Designing a minibinder for Costars family protein At4g33640

The target is the Arabidopsis Costars family protein At4g33640.

Target sequence: MNVDEEIQKLEEEIHRLGSRQTDGSYKVTFGVLFNDDRCANIFEALVGTLRAAKKRKIVAFEGELLLQGVHDKVEITLRPTPPPPQAAAATAASS

Starting binder: SLQDEKRKKQLTEILEYIKGVLEIVIKKGLPIPKNYIRSVEEMIKVAKEFREESKSEEFKKFLEDSIEQLEDIVEAAEKIKKKQNN

Here is the predicted structure of the unmutated complex.
Amino acid sequence: MNVDEEIQKLEEEIHRLGSRQTDGSYKVTFGVLFNDDRCANIFEALVGTLRAAKKRKIVAFEGELLLQGVHDKVEITLRPTPPPPQAAAATAASS
Amino acid sequence: SLQDEKRKKQLTEILEYIKGVLEIVIKKGLPIPKNYIRSVEEMIKVAKEFREESKSEEFKKFLEDSIEQLEDIVEAAEKIKKKQNN
């Protein structure tokens, strides 16, 4: 899986495990993400994927090193994404 | 550099934590924590990235020593996990 695919999967998992904020961002702690069994099967190196996503400004978190047991409560923030096309588009095509 | 010093401090603290967990596992006969080996392996990968980025031979030597210690810890933990059959 390439870095772009890993980051897309990371976004999906943060949406699943995290909490949506009023500004459309999502927040999840590192411990929740790292210890999730599905994430463990998806990401060979979750910390590497997080660092790549941070470099691209897709996520934000404090520090450079995240270790289970030490950094479990470090918060990962996923940038807001535009809302998907509305049901208004479906209304325009409604039967 | 200032970045290298911060990384050195963080890695020192992390290595102490990792060793401490393994010592408790051995002393008390506890199972290896579910994600322990995976987390140590990820630290090895990050330490290797720091080594590639650094221009300090002193820090590279610290990283090489740290990587060796982490690799030894993974090997020891794998042997313990295999014996525990968990």

All structures here are computed rather than measured, so every effect on binding is a prediction.

1. Is the combination of binder edits Y17Q, R38M and E42R harmful or helpful to the complex? Result: Predicted to be very harmful. In the starting design, Y17 on helix 1 lies against target L67, G69 and V70. On helix 2, R38 hydrogen-bonds to the target backbone at F34, and E42 does so at L46 and V47. The mutant cannot be placed reliably, and no single edit can be blamed. The starting sequence remains the working design.

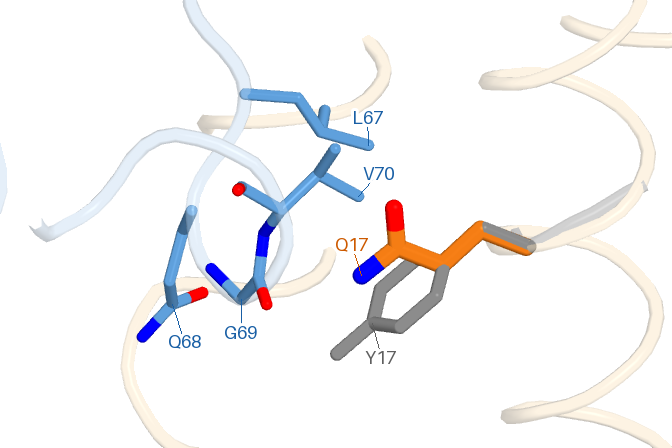
Y17Q overlaid on the earlier pose near target L67, G69 and V70, with the old side chain gray, the new one orange and target residues blue. Dashes in these pictures mark polar contacts in a single prediction; the text counts only contacts that most of the models share.

2. Does binding rise after I14F? Result: No, predicted binding falls sharply. I14, on helix 1, nestles against target L65, L67 and H71. With phenylalanine there is no dependable bound arrangement, which suggests that the ring is too bulky for this space.

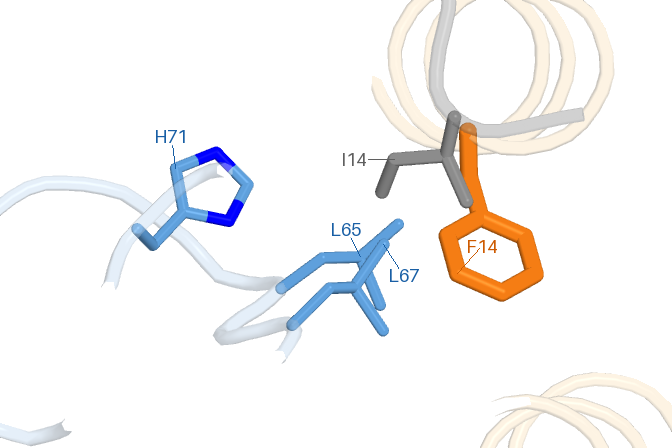
I14F beside target L65, L67 and H71.

3. True or false: R7Y, S39I and F50K together strengthen binding. Result: False; modeled binding gets much weaker. The edits replace R7 on helix 1, which forms a salt bridge with target E64, along with S39 and F50 on helix 2, which touch target F34 and the E64–L65 stretch, respectively. The mutant's position is uncertain, and any of these edits could be responsible.

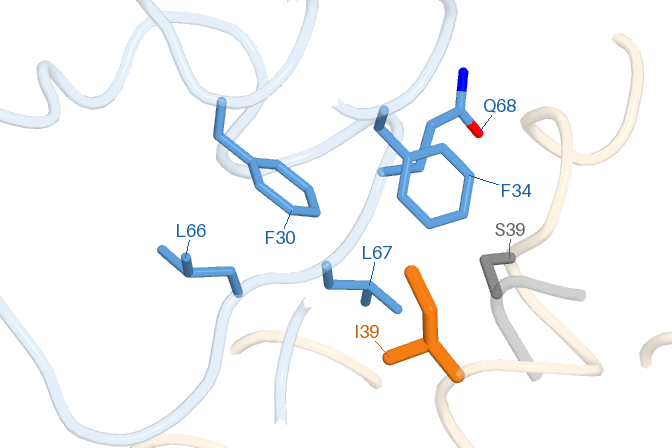
S39I among target F30, F34, L66, L67 and Q68.

4. Is K45V harmful or helpful to the complex? Result: Helpful, by prediction. K45, on helix 2, only grazes target E44 and A45, whereas valine settles against A45. Binder E42 also gains contact with target F34, and binder V46 and F50 with target R51. A compact nonpolar group may let the helix sit closer. K45V joins the working design.

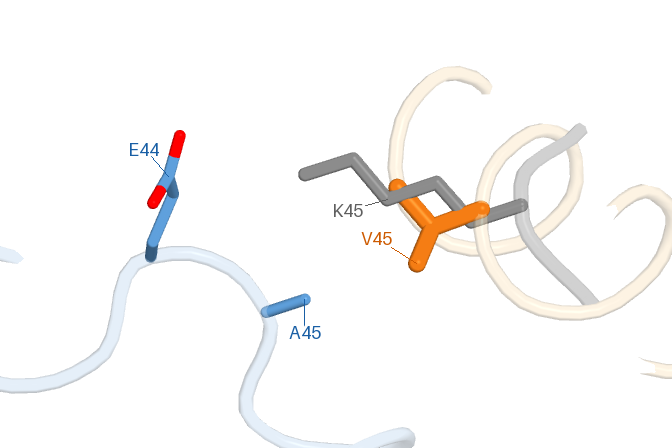
K45V beside target E44 and A45.

5. Determine whether binding rises after L11W, I14E and N35H. Result: No, it is predicted to fall steeply. The helix 1 replacements keep their target neighbors, and H35, in the binder's loop, hydrogen-bonds to the backbone of target N35. However, binder V46 loses target R51 and L65. Placing a charged glutamate against target L65 and L67 is plausibly costly, although this mutant does not isolate that effect.

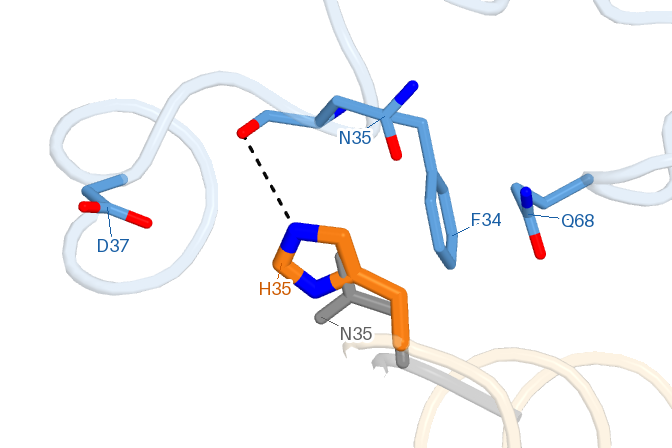
N35H near target F34, N35, D37 and Q68.

6. True or false: S39F, V46D and E53D together strengthen binding. Result: False; expected binding is far weaker. Along helix 2, S39 touches target F34, V46 meets target V47, R51 and L65, and E53 pairs with target R51 and K55. No trustworthy placement emerges for the mutant. Crowding at 39, buried charge at 46 and shorter reach at 53 are all possible causes.

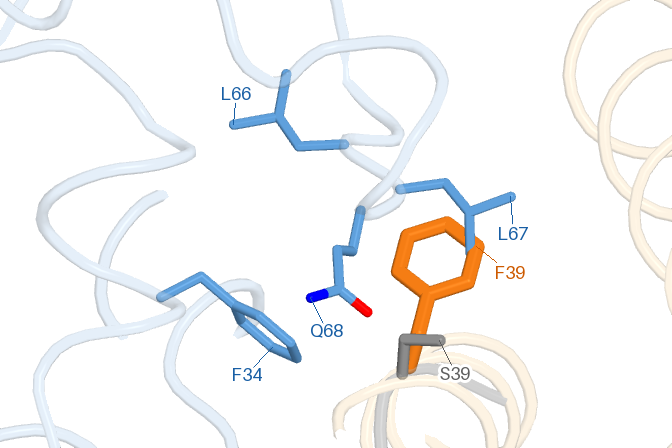
S39F overlaid on the earlier pose, near target F34, L66, L67 and Q68.

7. Does R38L harm or help the complex? Result: It does substantial harm in the model. R38, on helix 2, rests against target F34 and A40 and hydrogen-bonds to the F34 backbone. Leucine still touches F34, but its side chain cannot donate that bond. The hydrogen bond between binder N35 and target N35 also disappears, suggesting that arginine steadies its surroundings.

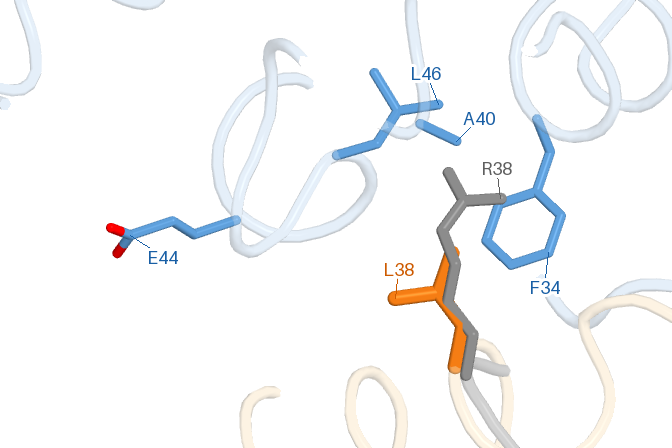
R38L with target F34, A40, E44 and L46.

8. Determine whether binding rises after Y17H. Result: No, predicted binding stays flat. On helix 1, histidine keeps tyrosine's contacts with target L67 and V70 while losing G69. A smaller aromatic ring seems sufficient against this loop, but the working design keeps Y17.

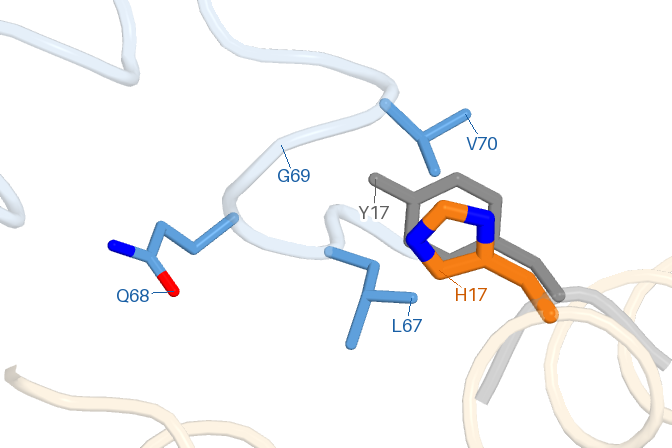
Y17H beside target L67, Q68, G69 and V70.

9. True or false: N35G strengthens binding. Result: False; computed binding is essentially unchanged. In the binder's loop, N35 contacts target F34 and hydrogen-bonds to target N35, while glycine merely brushes target F34 and Q68. The asparagine's contacts apparently contribute little, and the edit is set aside.

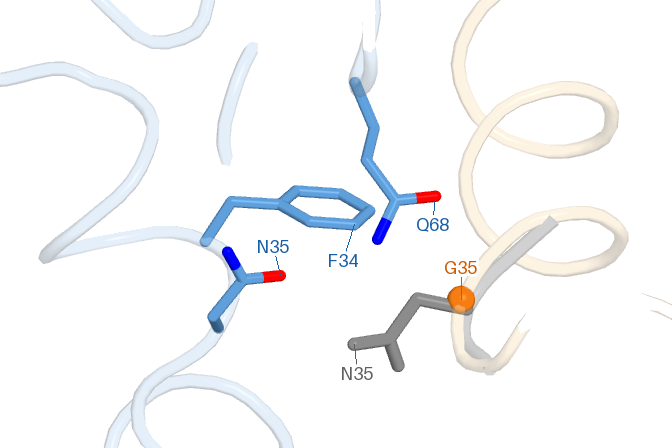
N35G near target F34, N35 and Q68.

10. Is E49Q harmful or helpful? Result: Neither; the prediction is roughly neutral. On helix 2, the salt bridge to target R51 becomes a hydrogen bond, so an uncharged polar partner appears adequate. The working design retains E49.

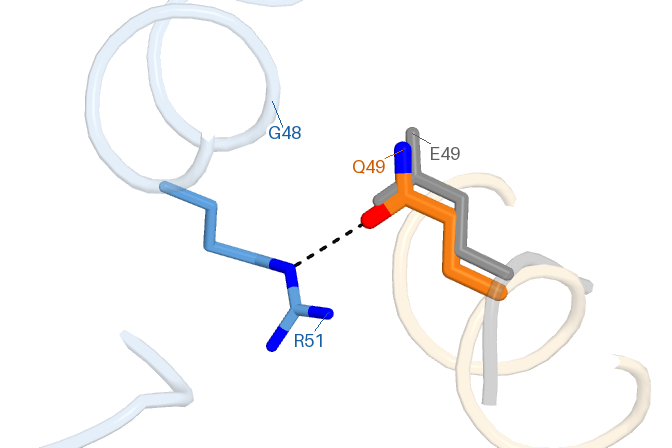
E49Q beside target G48 and R51.

11. Does binding rise after S39E? Result: No, modeled binding drops sharply. Serine contacts only target F34, while glutamate also reaches L67 and hydrogen-bonds to the Q68 backbone. Meanwhile, binder E42 loses target F34, and binder M43 loses target L67. Despite its added contacts, the longer, charged side chain probably disrupts a tight, largely nonpolar junction.

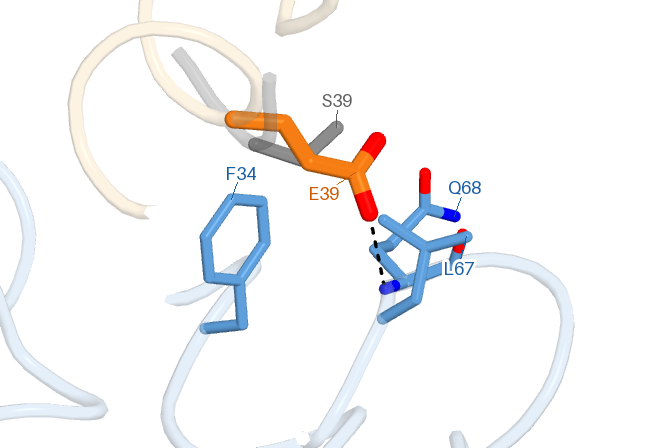
S39E among target F34, L67 and Q68.

12. True or false: R38M alone strengthens binding. Result: False; predicted binding gets much weaker. Like leucine, methionine touches target F34 but gives up both the backbone hydrogen bond and the contact with target A40. Flexibility and nonpolar packing seem unable to replace arginine's polar tip.

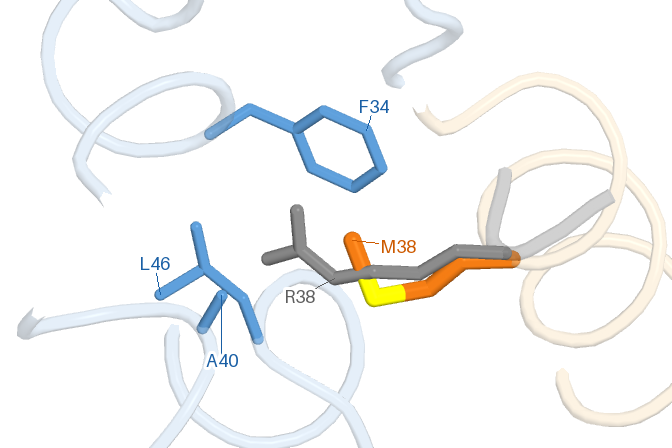
R38M with target F34, A40 and L46.

13. Is E53W harmful or helpful to the complex? Result: Harmful, by prediction. E53, on helix 2, forms salt bridges with target R51 and K55, whereas tryptophan finds no consistent partner. Binder E42, V45 and V46 also lose some packing. Removing the negative charge opposite this basic patch is a likely cause.

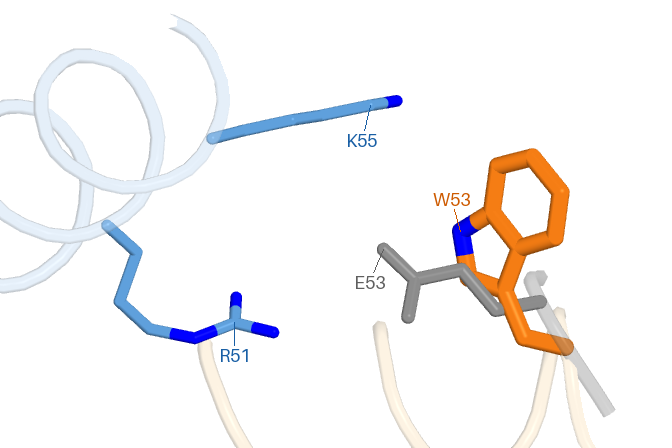
E53W near target R51 and K55.

14. Determine whether binding rises after S39A. Result: Yes, predicted binding rises. Both residues touch target F34, so the contacts alone do not explain the gain. Alanine stays small, favors helices and has no hydroxyl to bury, any of which could help. S39A is carried into the working design.

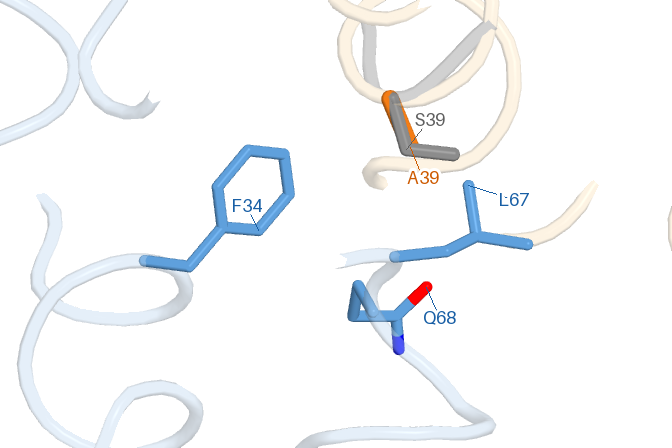
S39A beside target F34, L67 and Q68.

15. True or false: Q10E, I14A and Y17H together strengthen binding. Result: True, modeled binding improves. All lie on helix 1. Q10 only skims target E64 and L65, but E10 lies along G63 to L65 and hydrogen-bonds to the backbone of E64 and L65. A14 gives up most of isoleucine's packing, while H17 keeps target L67, G69 and V70. Binder K6 and R7 now rest against target E64, and binder K34 gains a backbone hydrogen bond with target Q68. Less bulk at 14 may let E10 approach, although no edit earns the credit alone. All three enter the working design.

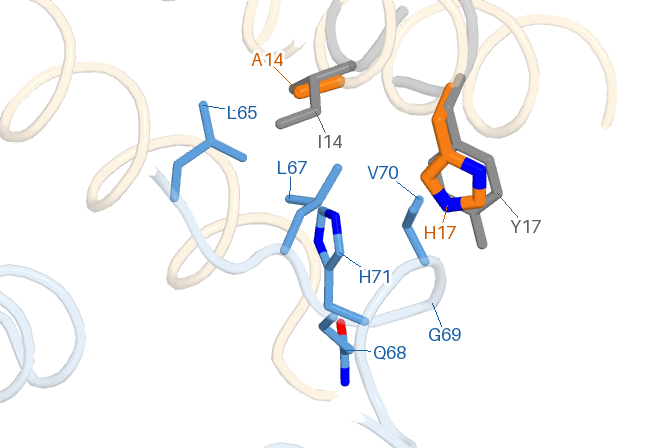
Y17H and I14A with target L65, L67, G69, V70 and H71.

16. Is F50W harmful or helpful? Result: Predicted to be very harmful. F50, on helix 2, fits against target R51, E64 and L65, but tryptophan retains only L65. Binder K6 and R7 lose their packing with target E64, as does binder E10 with target G63. The larger ring may push this target loop away from helix 1.

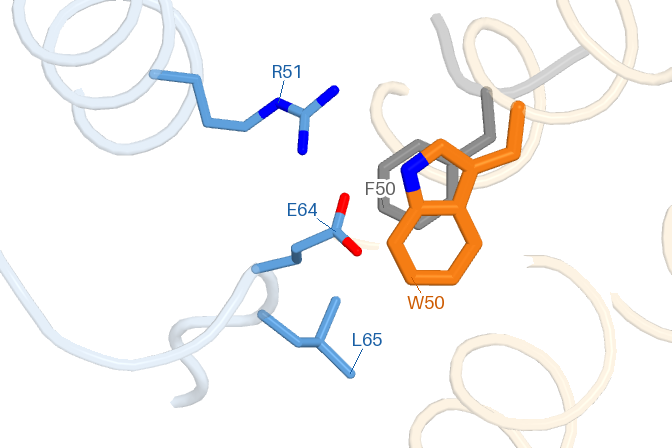
F50W among target R51, E64 and L65.

17. Determine whether binding rises after E10D, M43R and E49F. Result: No, computed binding falls steeply. The shorter D10 loses glutamate's hold on the target backbone. On helix 2, R43 keeps target L67 and bonds to the Q68 backbone but loses methionine's contact with L65. F49 trades the salt bridge to target R51 for packing against G48 and R51. The new contacts apparently fail to offset the losses, and each edit's share is unknown.

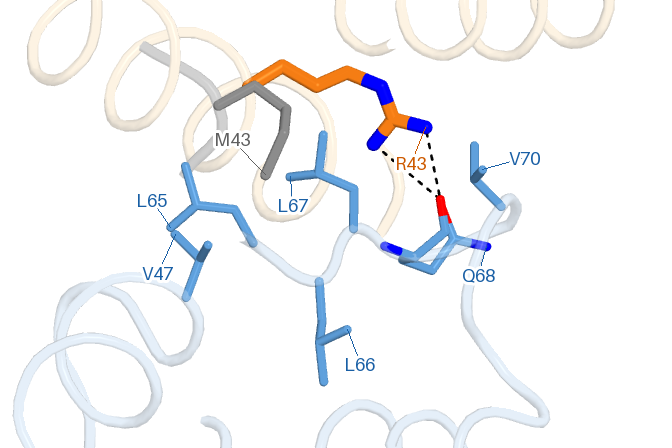
M43R near target V47, L65, L67 and Q68.

18. True or false: R38I strengthens binding. Result: False; expected binding is far weaker. Isoleucine makes no lasting contact where arginine held target F34 and A40, and binder E10 loses its bond to the target E64 backbone. As with leucine and methionine, the missing hydrogen-bond donor is a plausible explanation.

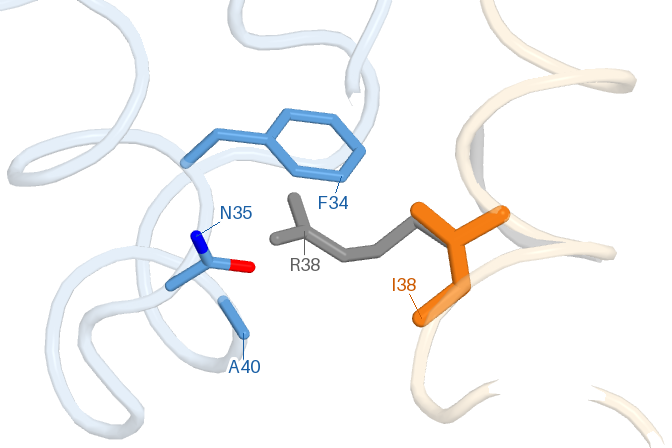
R38I with target F34, N35 and A40.

19. Does E53Y harm or help the complex? Result: It is predicted to harm it. Tyrosine scarcely reaches target K55, the salt bridges to R51 and K55 vanish, and binder V46 loses target L65. Together with E53W, this suggests that an acid suits the site better than an aromatic ring.

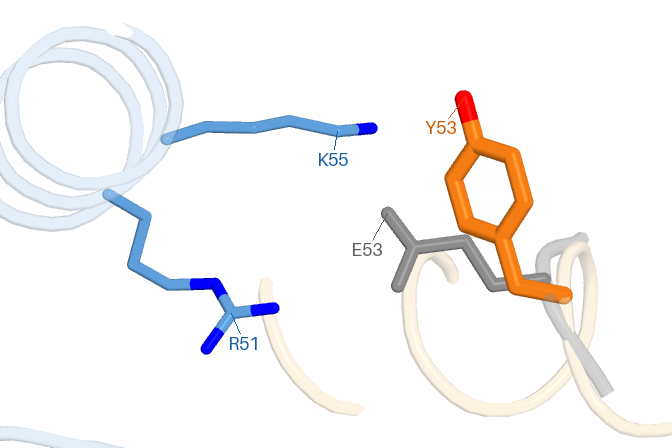
E53Y beside target R51 and K55.

The best design overall is mutant 15, which carries Q10E, I14A, Y17H, S39A and K45V. Its interface is modeled with confidence, and it is predicted to bind far better than the starting design.

Final binder: SLQDEKRKKELTEALEHIKGVLEIVIKKGLPIPKNYIRAVEEMIVVAKEFREESKSEEFKKFLEDSIEQLEDIVEAAEKIKKKQNN

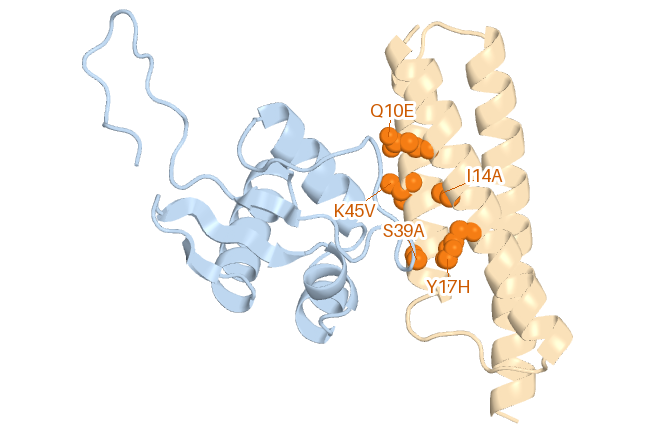
The final complex, with the target pale blue, the binder pale orange and side chains that differ from the start as orange spheres.

The predictions favor a binder that covers target F34, L65 and L67 and anchors itself around them with polar contacts. Binder L11, I18, M43, V46 and F50 supply nonpolar packing against those leucines, while E10, R38 and E42 hydrogen-bond to the target backbone. Among these anchors, arginine at 38 has the clearest support from single edits. Opposite target R51 and K55, glutamate is favored at binder position 53, while 49 accepts glutamate or glutamine.

Elsewhere on the binder, the models prefer alanine at 39 and valine at 45, accept tyrosine or histidine at 17, and tolerate glycine at 35. E10 and A14 are supported only as a set with H17. The predictions argue against bulkier rings at 14 and 50, glutamate at 39, nonpolar replacements at 38 and aromatics at 53.